# Editing a minibinder against an Actinomycetes serine peptidase

The target is a prolyl oligopeptidase family serine peptidase from Actinomycetes.

Target sequence: MADRHAAIGFCFGGMAALTLARSGVPLAAAVSVHGTLETKATTGPVQPKILVCHGALDPHVPMTQVNAFSEEMTAAGADWQLIVYGGAQHGFTHRDAVAGSTPGVAYDERADTRSFDAITRFLAETMTASTP

Starting binder: GRPYIYAFDSGERVRELTVTIDGEEYVIPLRANGLVAVVRERPDDEFERQIRAVLDDPFADDPDYPALLVVRVFDPDDLQ

Predicted complex (target, then binder):
Amino acid sequence: MADRHAAIGFCFGGMAALTLARSGVPLAAAVSVHGTLETKATTGPVQPKILVCHGALDPHVPMTQVNAFSEEMTAAGADWQLIVYGGAQHGFTHRDAVAGSTPGVAYDERADTRSFDAITRFLAETMTASTP
Amino acid sequence: GRPYIYAFDSGERVRELTVTIDGEEYVIPLRANGLVAVVRERPDDEFERQIRAVLDDPFADDPDYPALLVVRVFDPDDLQ
């Protein structure tokens, strides 16, 4: 298949990855990590398999937005996964984010480790060439 | 074909993600606020144009969504 490309984005880049996923650009996979889940753009066909890594306490992406995303993906018939890391805020993969310094932003070592493990397995699964 | 990795150079703080795809190891450079595309073959100019059209146009005039994304094509042998 010609669509053996994946997009991986963090924070702002996570929103960008989902924008690509919604656009009809031929992607096999799209990964958004602590990115905004709503869109200003019109959703096209959702071709890529989707992984979202979300921090449960991220004040920029409330659970109502998460629910709306889930409904959007379901209505689109997308192959999607959403993982919510309890206790994790925005930027939970940013090793230098000190808790309390910027409200709603903090590194979370467990969520960081778990999300990277999930991303690795997801890419290995989705980017694997088809068997004959 | 060997994969190519696109990096949309947005934000700071570079990390690496090591993933094994079809028995081959890939070291993917990541940005704290950025977008990276992992590609199985060197994309043609049409693929890059499609990405730019999707990401540049809808947000070009949005004051809360700066056009900070830079599309780069990386040879897998040259990636850090």
């Amino acid at each position: 298949m010609a669509d053996r490309h994946a997009a991986i984005g963090f924070c702002f880049g996570g929103m960008a990855a989902l924008t690509l996923a919604r656009s009809g650009v031929p992607l096999a996979a799209a990964v958004s990590v602590h990115g905004t889940l709503e869109t200003k753009a019109t959703t096209g066909p959702v071709q890529p398999k989707i992984l979202v890594c979300h921090g449960a306490l991220d004040p920029h992406v409330p659970m109502t937005q998460v629910n709306a995303f889930s409904e959007e993906m379901t209505a689109a018939g997308a192959d999607w996964q959403l993982i919510v890391y309890g206790g994790a805020q925005h930027g939970f993969t940013h090793r230098d984010a000190v808790a309390g310094s910027t409200p709603g932003v903090a590194y979370d070592e467990r969520a960081d480790t778990r999300s990277f493990d999930a991303i690795t397995r997801f890419l290995a699964e989705t980017m694997t060439a088809s068997t004959p | 074909g060997r994969p190519y990795i696109y990096a949309f150079d947005s934000g700071e703080r570079v990390r690496e993600l090591t993933v094994t795809i079809d028995g081959e190891e890939y070291v993917i450079p990541l940005r704290a606020n950025g977008l990276v595309a992992v590609v199985r073959e060197r994309p043609d100019d049409e693929f890059e144009r499609q990405i730019r059209a999707v990401l540049d146009d809808p947000f070009a005039d949005d004051p809360d969504y700066p056009a900070l994304l830079v599309v780069r094509v990386f040879d897998p042998d040259d990636l850090q």

All structures and binding outcomes here are computational predictions, not measurements.

## Strand 2, the helix and the loops

The first design edits the starting binder, our initial template, with R15K and L17E. On strand 2, R15 forms a salt bridge with target D112 and hydrogen-bonds to the backbone of target T93, and both R15 and L17 lean on target F116. Predicted binding is weaker, and no reliable pose emerges. Lysine may not reproduce arginine's hydrogen bonds, and glutamate probably suits the aromatic patch poorly.

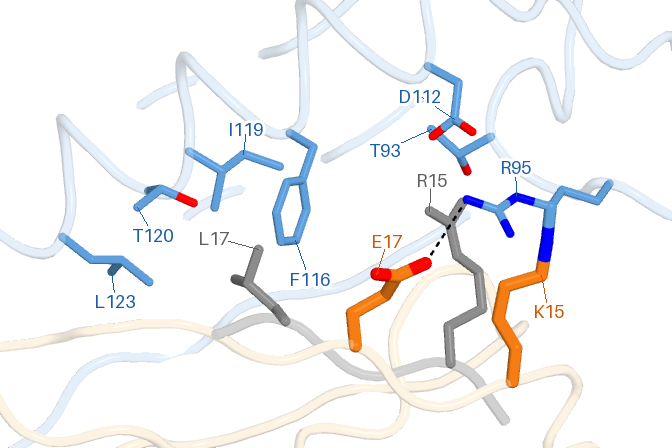
R15K and L17E near target T93, D112 and F116, with old side chains gray, new ones orange and target residues blue. Throughout, dashed lines are the polar contacts of just the one model drawn; the discussion ignores those that don't recur across predictions.

Next come F59L and Y65M. Helix residue F59 touches target T19, while loop residue Y65 covers target F12 and M15. Computed binding is about level, so the template stays. L59 has no lasting contact and M65 keeps only target F12, suggesting that the lost contacts matter little here.

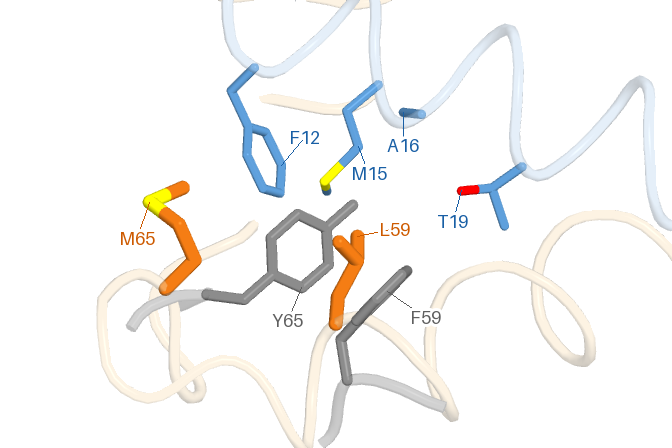
F59L and Y65M beside target F12, M15 and T19.

P3V changes a strand 1 residue with no steady target contact, and A32L a loop residue resting on target H94. The design outperforms the template in silico and replaces it. L32 keeps a backbone hydrogen bond to target H94 and reaches target F10, while V3 still has no steady partner. Added packing or a more regular strand could be responsible.

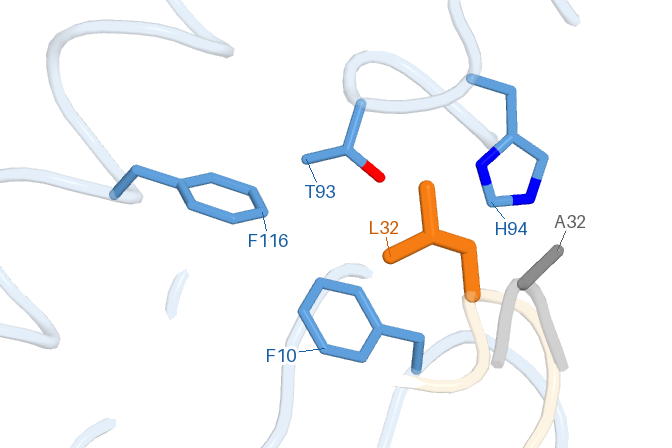
A32L near target F10 and H94.

R13K alters a salt bridge partner of target D96, and L30Q a strand 3 residue nestled against target I8, F10 and F116. This design scores below the template. K13 loses its contacts, and Q30 gives up target I8 while hydrogen-bonding to target T93. The missing salt bridge or a polar amide among hydrophobic groups could explain the drop.

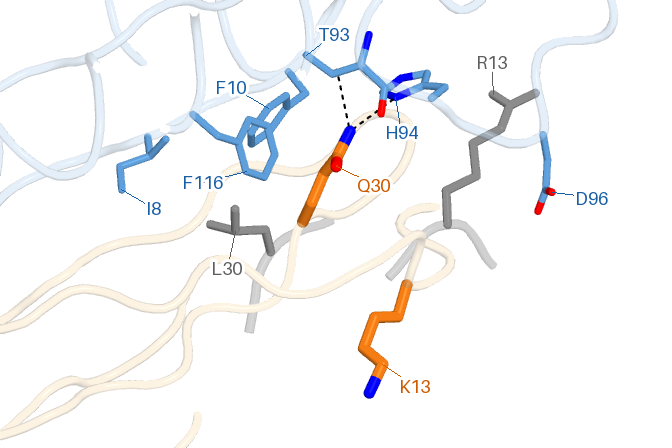
L30Q and R13K with target I8, F10, D96 and F116.

D22H replaces a loop residue that hydrogen-bonds to target T128 and A129, and I51N a helix residue lying on target L20. Computed binding goes down sharply, leaving no dependable pose. Histidine may disturb the hydrogen bonds, and asparagine is a poor partner for leucine.

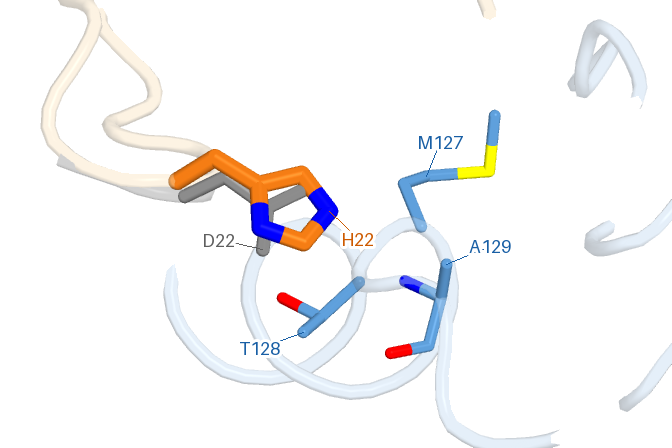
D22H by target M127, T128 and A129.

R15E reverses the charge facing target D112, while V54Y enlarges a helix residue touching target T19, L20 and S23. The pair is predicted to bind worse. In a shifted pose, E15 pairs with target R95 instead, and Y54 loses target T19. The new salt bridge apparently cannot offset the combined losses.

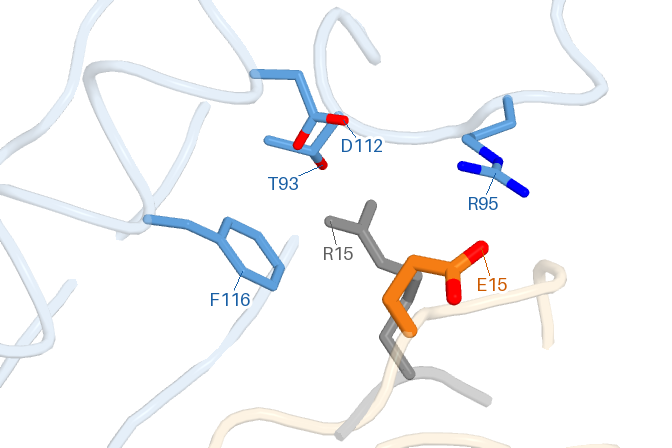
R15E among target R95, D112 and F116.

## Strand 1 and its neighbors

F8Y adds a hydroxyl to a ring contacting target F12 and A16, and I21P changes the strand 2 residue against target M127. Predicted binding is much weaker, with no trustworthy pose. Proline lacks a backbone NH and may disrupt the strand, though its effect is not isolated.

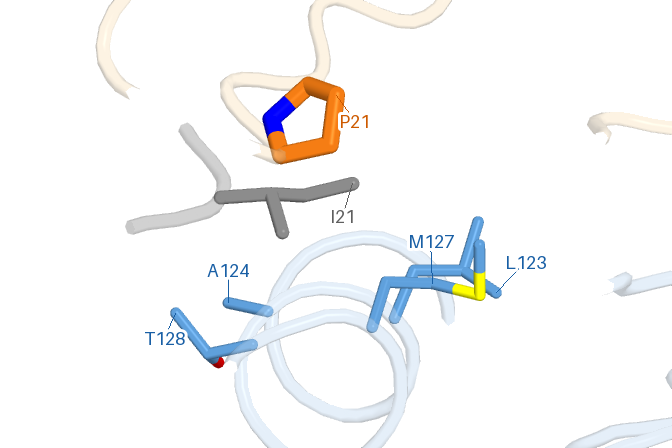
I21P near target L123 and M127.

Another design combines F8Y with I51E, at the helix contact with target L20. It underperforms in silico. The pose shifts, with Y8 forming backbone hydrogen bonds to target I8 and F10, and E51 still meeting target L20. A charge against leucine may be costly, as may the loss of binder R13's salt bridge.

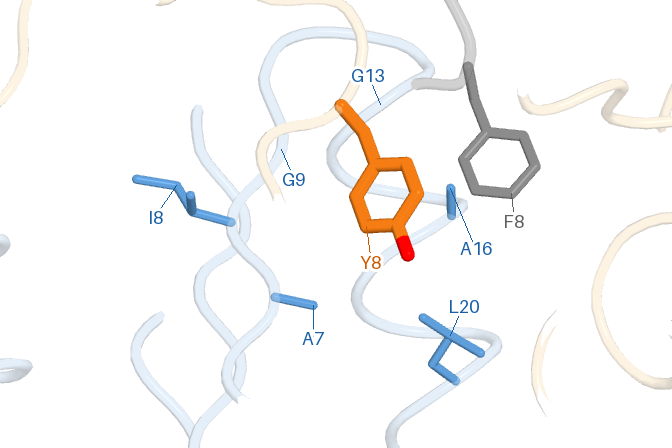
F8Y near target I8, A16 and L20, with the old binder overlaid on the new pose.

L32A restores the original alanine where leucine touches target F10 and H94. Computed binding goes up, making this the template. A32 has no steady contact, and the pose shifts: binder G1 and R2 gain backbone hydrogen bonds at target D3 and R4, while binder G34, on strand 4, releases target F10. Strand 1 appears to take over pairing with the target's sheet. Only P3V now separates the template from the start, so it accounts for the net gain, perhaps because valine suits a strand better than proline.

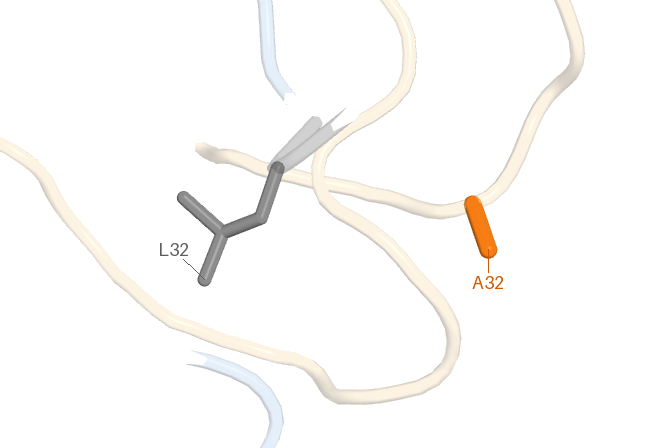
L32A, with the old binder overlaid on the new pose and no target residue near enough to draw.

## Along the target's helices

T18N and T20M change strand 2 residues that merely graze target T120 and A124. Predicted binding is essentially unchanged, and neither edit is kept. The replacements are just as peripheral, which probably explains the tolerance.

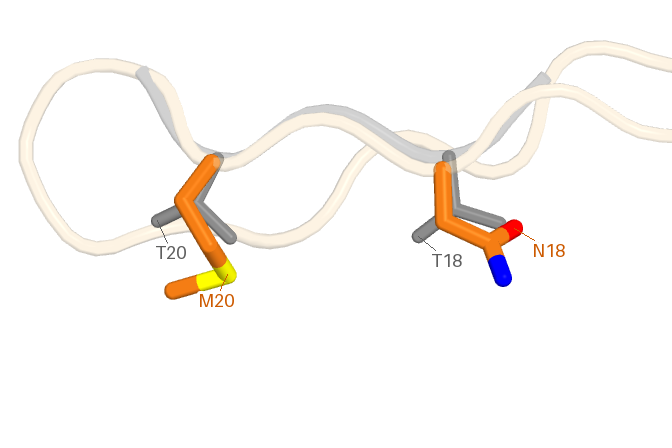
T18N and T20M, with no target residue near enough to draw.

V14A, on strand 2, and P58Q, in the helix, both replace residues without lasting target contacts. The design scores above the template, and both edits carry forward. Q58 now rests on target T19, while A14 stays unengaged. The new contact may help, as may removing a proline from the helix.

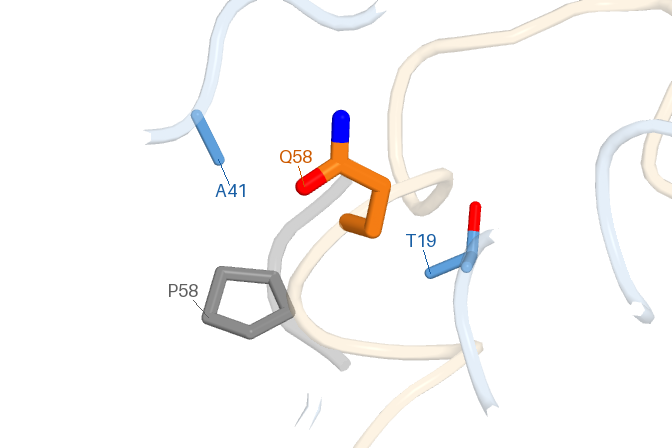
P58Q near target T19 and A41, with the old binder overlaid on the new pose.

R15F swaps the arginine that binds target T93 and D112, and I21K puts a charge where isoleucine meets target M127. The result is predicted to bind far worse. F15 settles against target I8, F10 and F116, but K21 holds nothing steadily. Aromatic packing seemingly cannot replace both the polar bonds and the isoleucine contact.

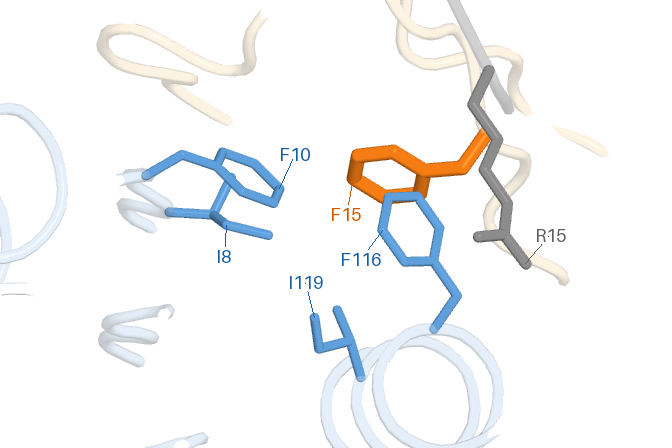
R15F near target I8, F10 and F116, with the old binder overlaid on the new pose.

I51M revisits the contact with target L20, and Q80R changes the binder's last residue, which has no steady target partner. Predicted binding is stronger, and the template takes both edits. M51 stays on target L20, R80 remains free, and binder S10 and E12 gain hydrogen bonds to target H94 and R95. Unlike asparagine or glutamate, methionine keeps position 51 hydrophobic and may fit more snugly, though the credit cannot be assigned to either edit.

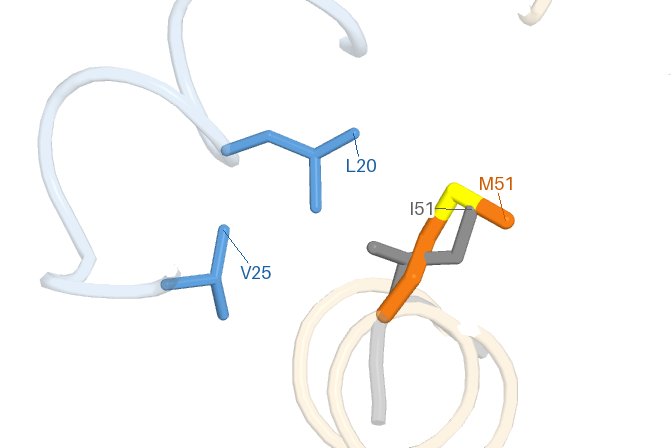
I51M beside target L20 and V25.

D22F, made alone, replaces an aspartate that now forms a salt bridge with target R4 as well as hydrogen bonds to target T128 and A129. Computed binding goes down steeply. F22 touches target M1 and T128 but makes none of those bonds, so the carboxylate is likely an anchor.

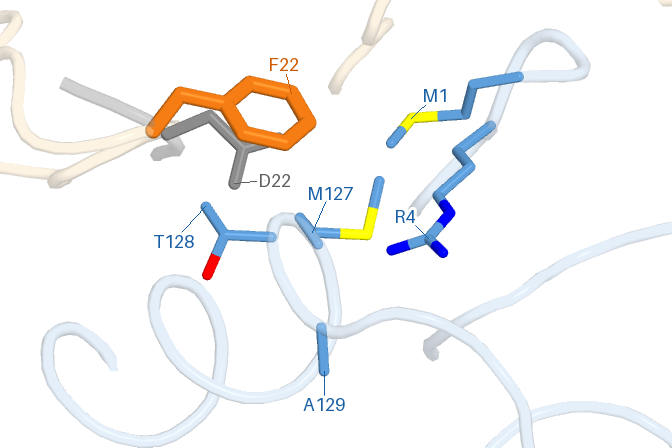
D22F among target M1, R4, T128 and A129.

R15Q removes the charge facing target D112, and V54I lengthens a side chain on target L20 and S23. The design underperforms the template in silico. I54 adds target V25, but Q15 loses all of arginine's steady contacts, the likelier cause.

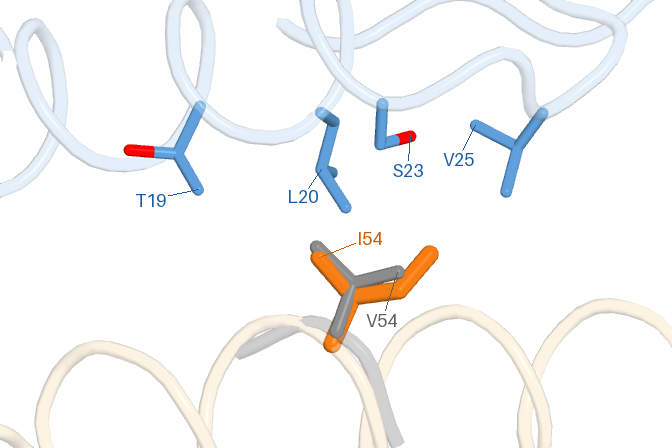
V54I near target L20, S23 and V25.

## The binder's sheet

R31P, on strand 3, and L69D, in a loop, change residues with no lasting target contact in the template. This design scores far below it. P31 only brushes target F10 and D69 stays unengaged, yet the pose shifts and binder G1 and R2 lose their hydrogen bonds. Contacts at the edited sites do not explain this; the binder's own fold may be disturbed.

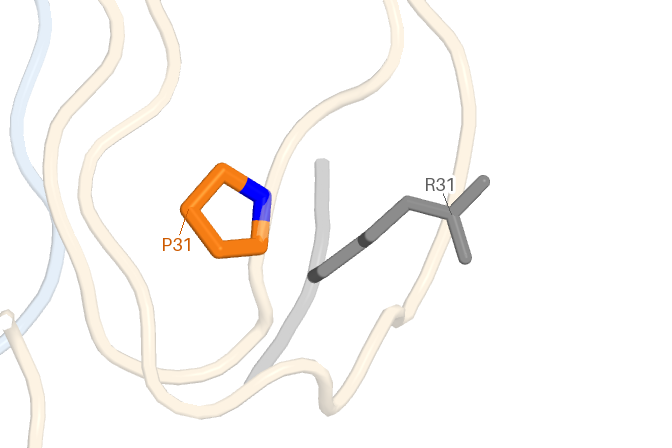
R31P, with no target residue near enough to draw.

Y6L and F8Q alter strand 1, where the two aromatic residues pair through their backbones with target A6, I8 and F10, and F8 also lies against target G13, A16 and L20. Predicted binding is far weaker. L6 just skims target A16, Q8 disengages, and strand 4 pairs with the target again. The rings probably help hold strand 1 in place.

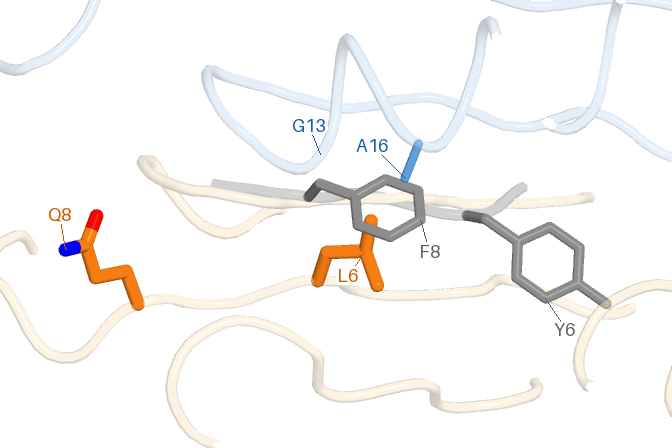
F8Q and Y6L near target G13 and A16, with the old binder overlaid on the new pose.

## The whole interface

The best design carries P3V, V14A, I51M, P58Q and Q80R. It has a confidently modelled interface and is predicted to bind far better than the start.

Final binder: GRVYIYAFDSGERARELTVTIDGEEYVIPLRANGLVAVVRERPDDEFERQMRAVLDDQFADDPDYPALLVVRVFDPDDLR

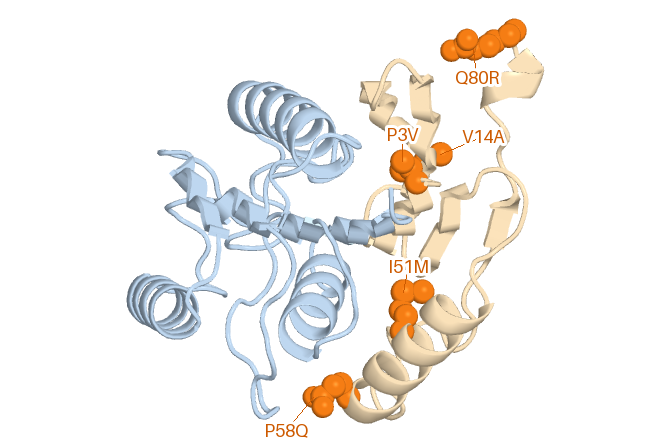
The final complex, with the target pale blue, the binder pale orange and side chains that differ from the start as orange spheres.

The predictions favor a binder that extends the target's sheet, with the backbones of binder R2, Y4, Y6 and F8 pairing along target R4 to F10. They prefer valine to proline at position 3, and aromatic side chains at 6 and 8. Two charged binder residues appear to anchor it: R15 at target D112 and T93, and D22 at target R4, T128 and A129.

Hydrophobic side chains carry much of the rest. Binder L17, V19, I21 and L30 line the target helix from F116 to M127, while binder M51, V54 and L55 gather around target L20, with binder Q58 nearby on target T19.

The predictions argue against replacing binder R15 or D22, putting polar or charged side chains at 8, 17, 21, 30 or 51, and adding prolines to strands. Apart from D22, these cautions rest on paired edits, so each is less certain alone.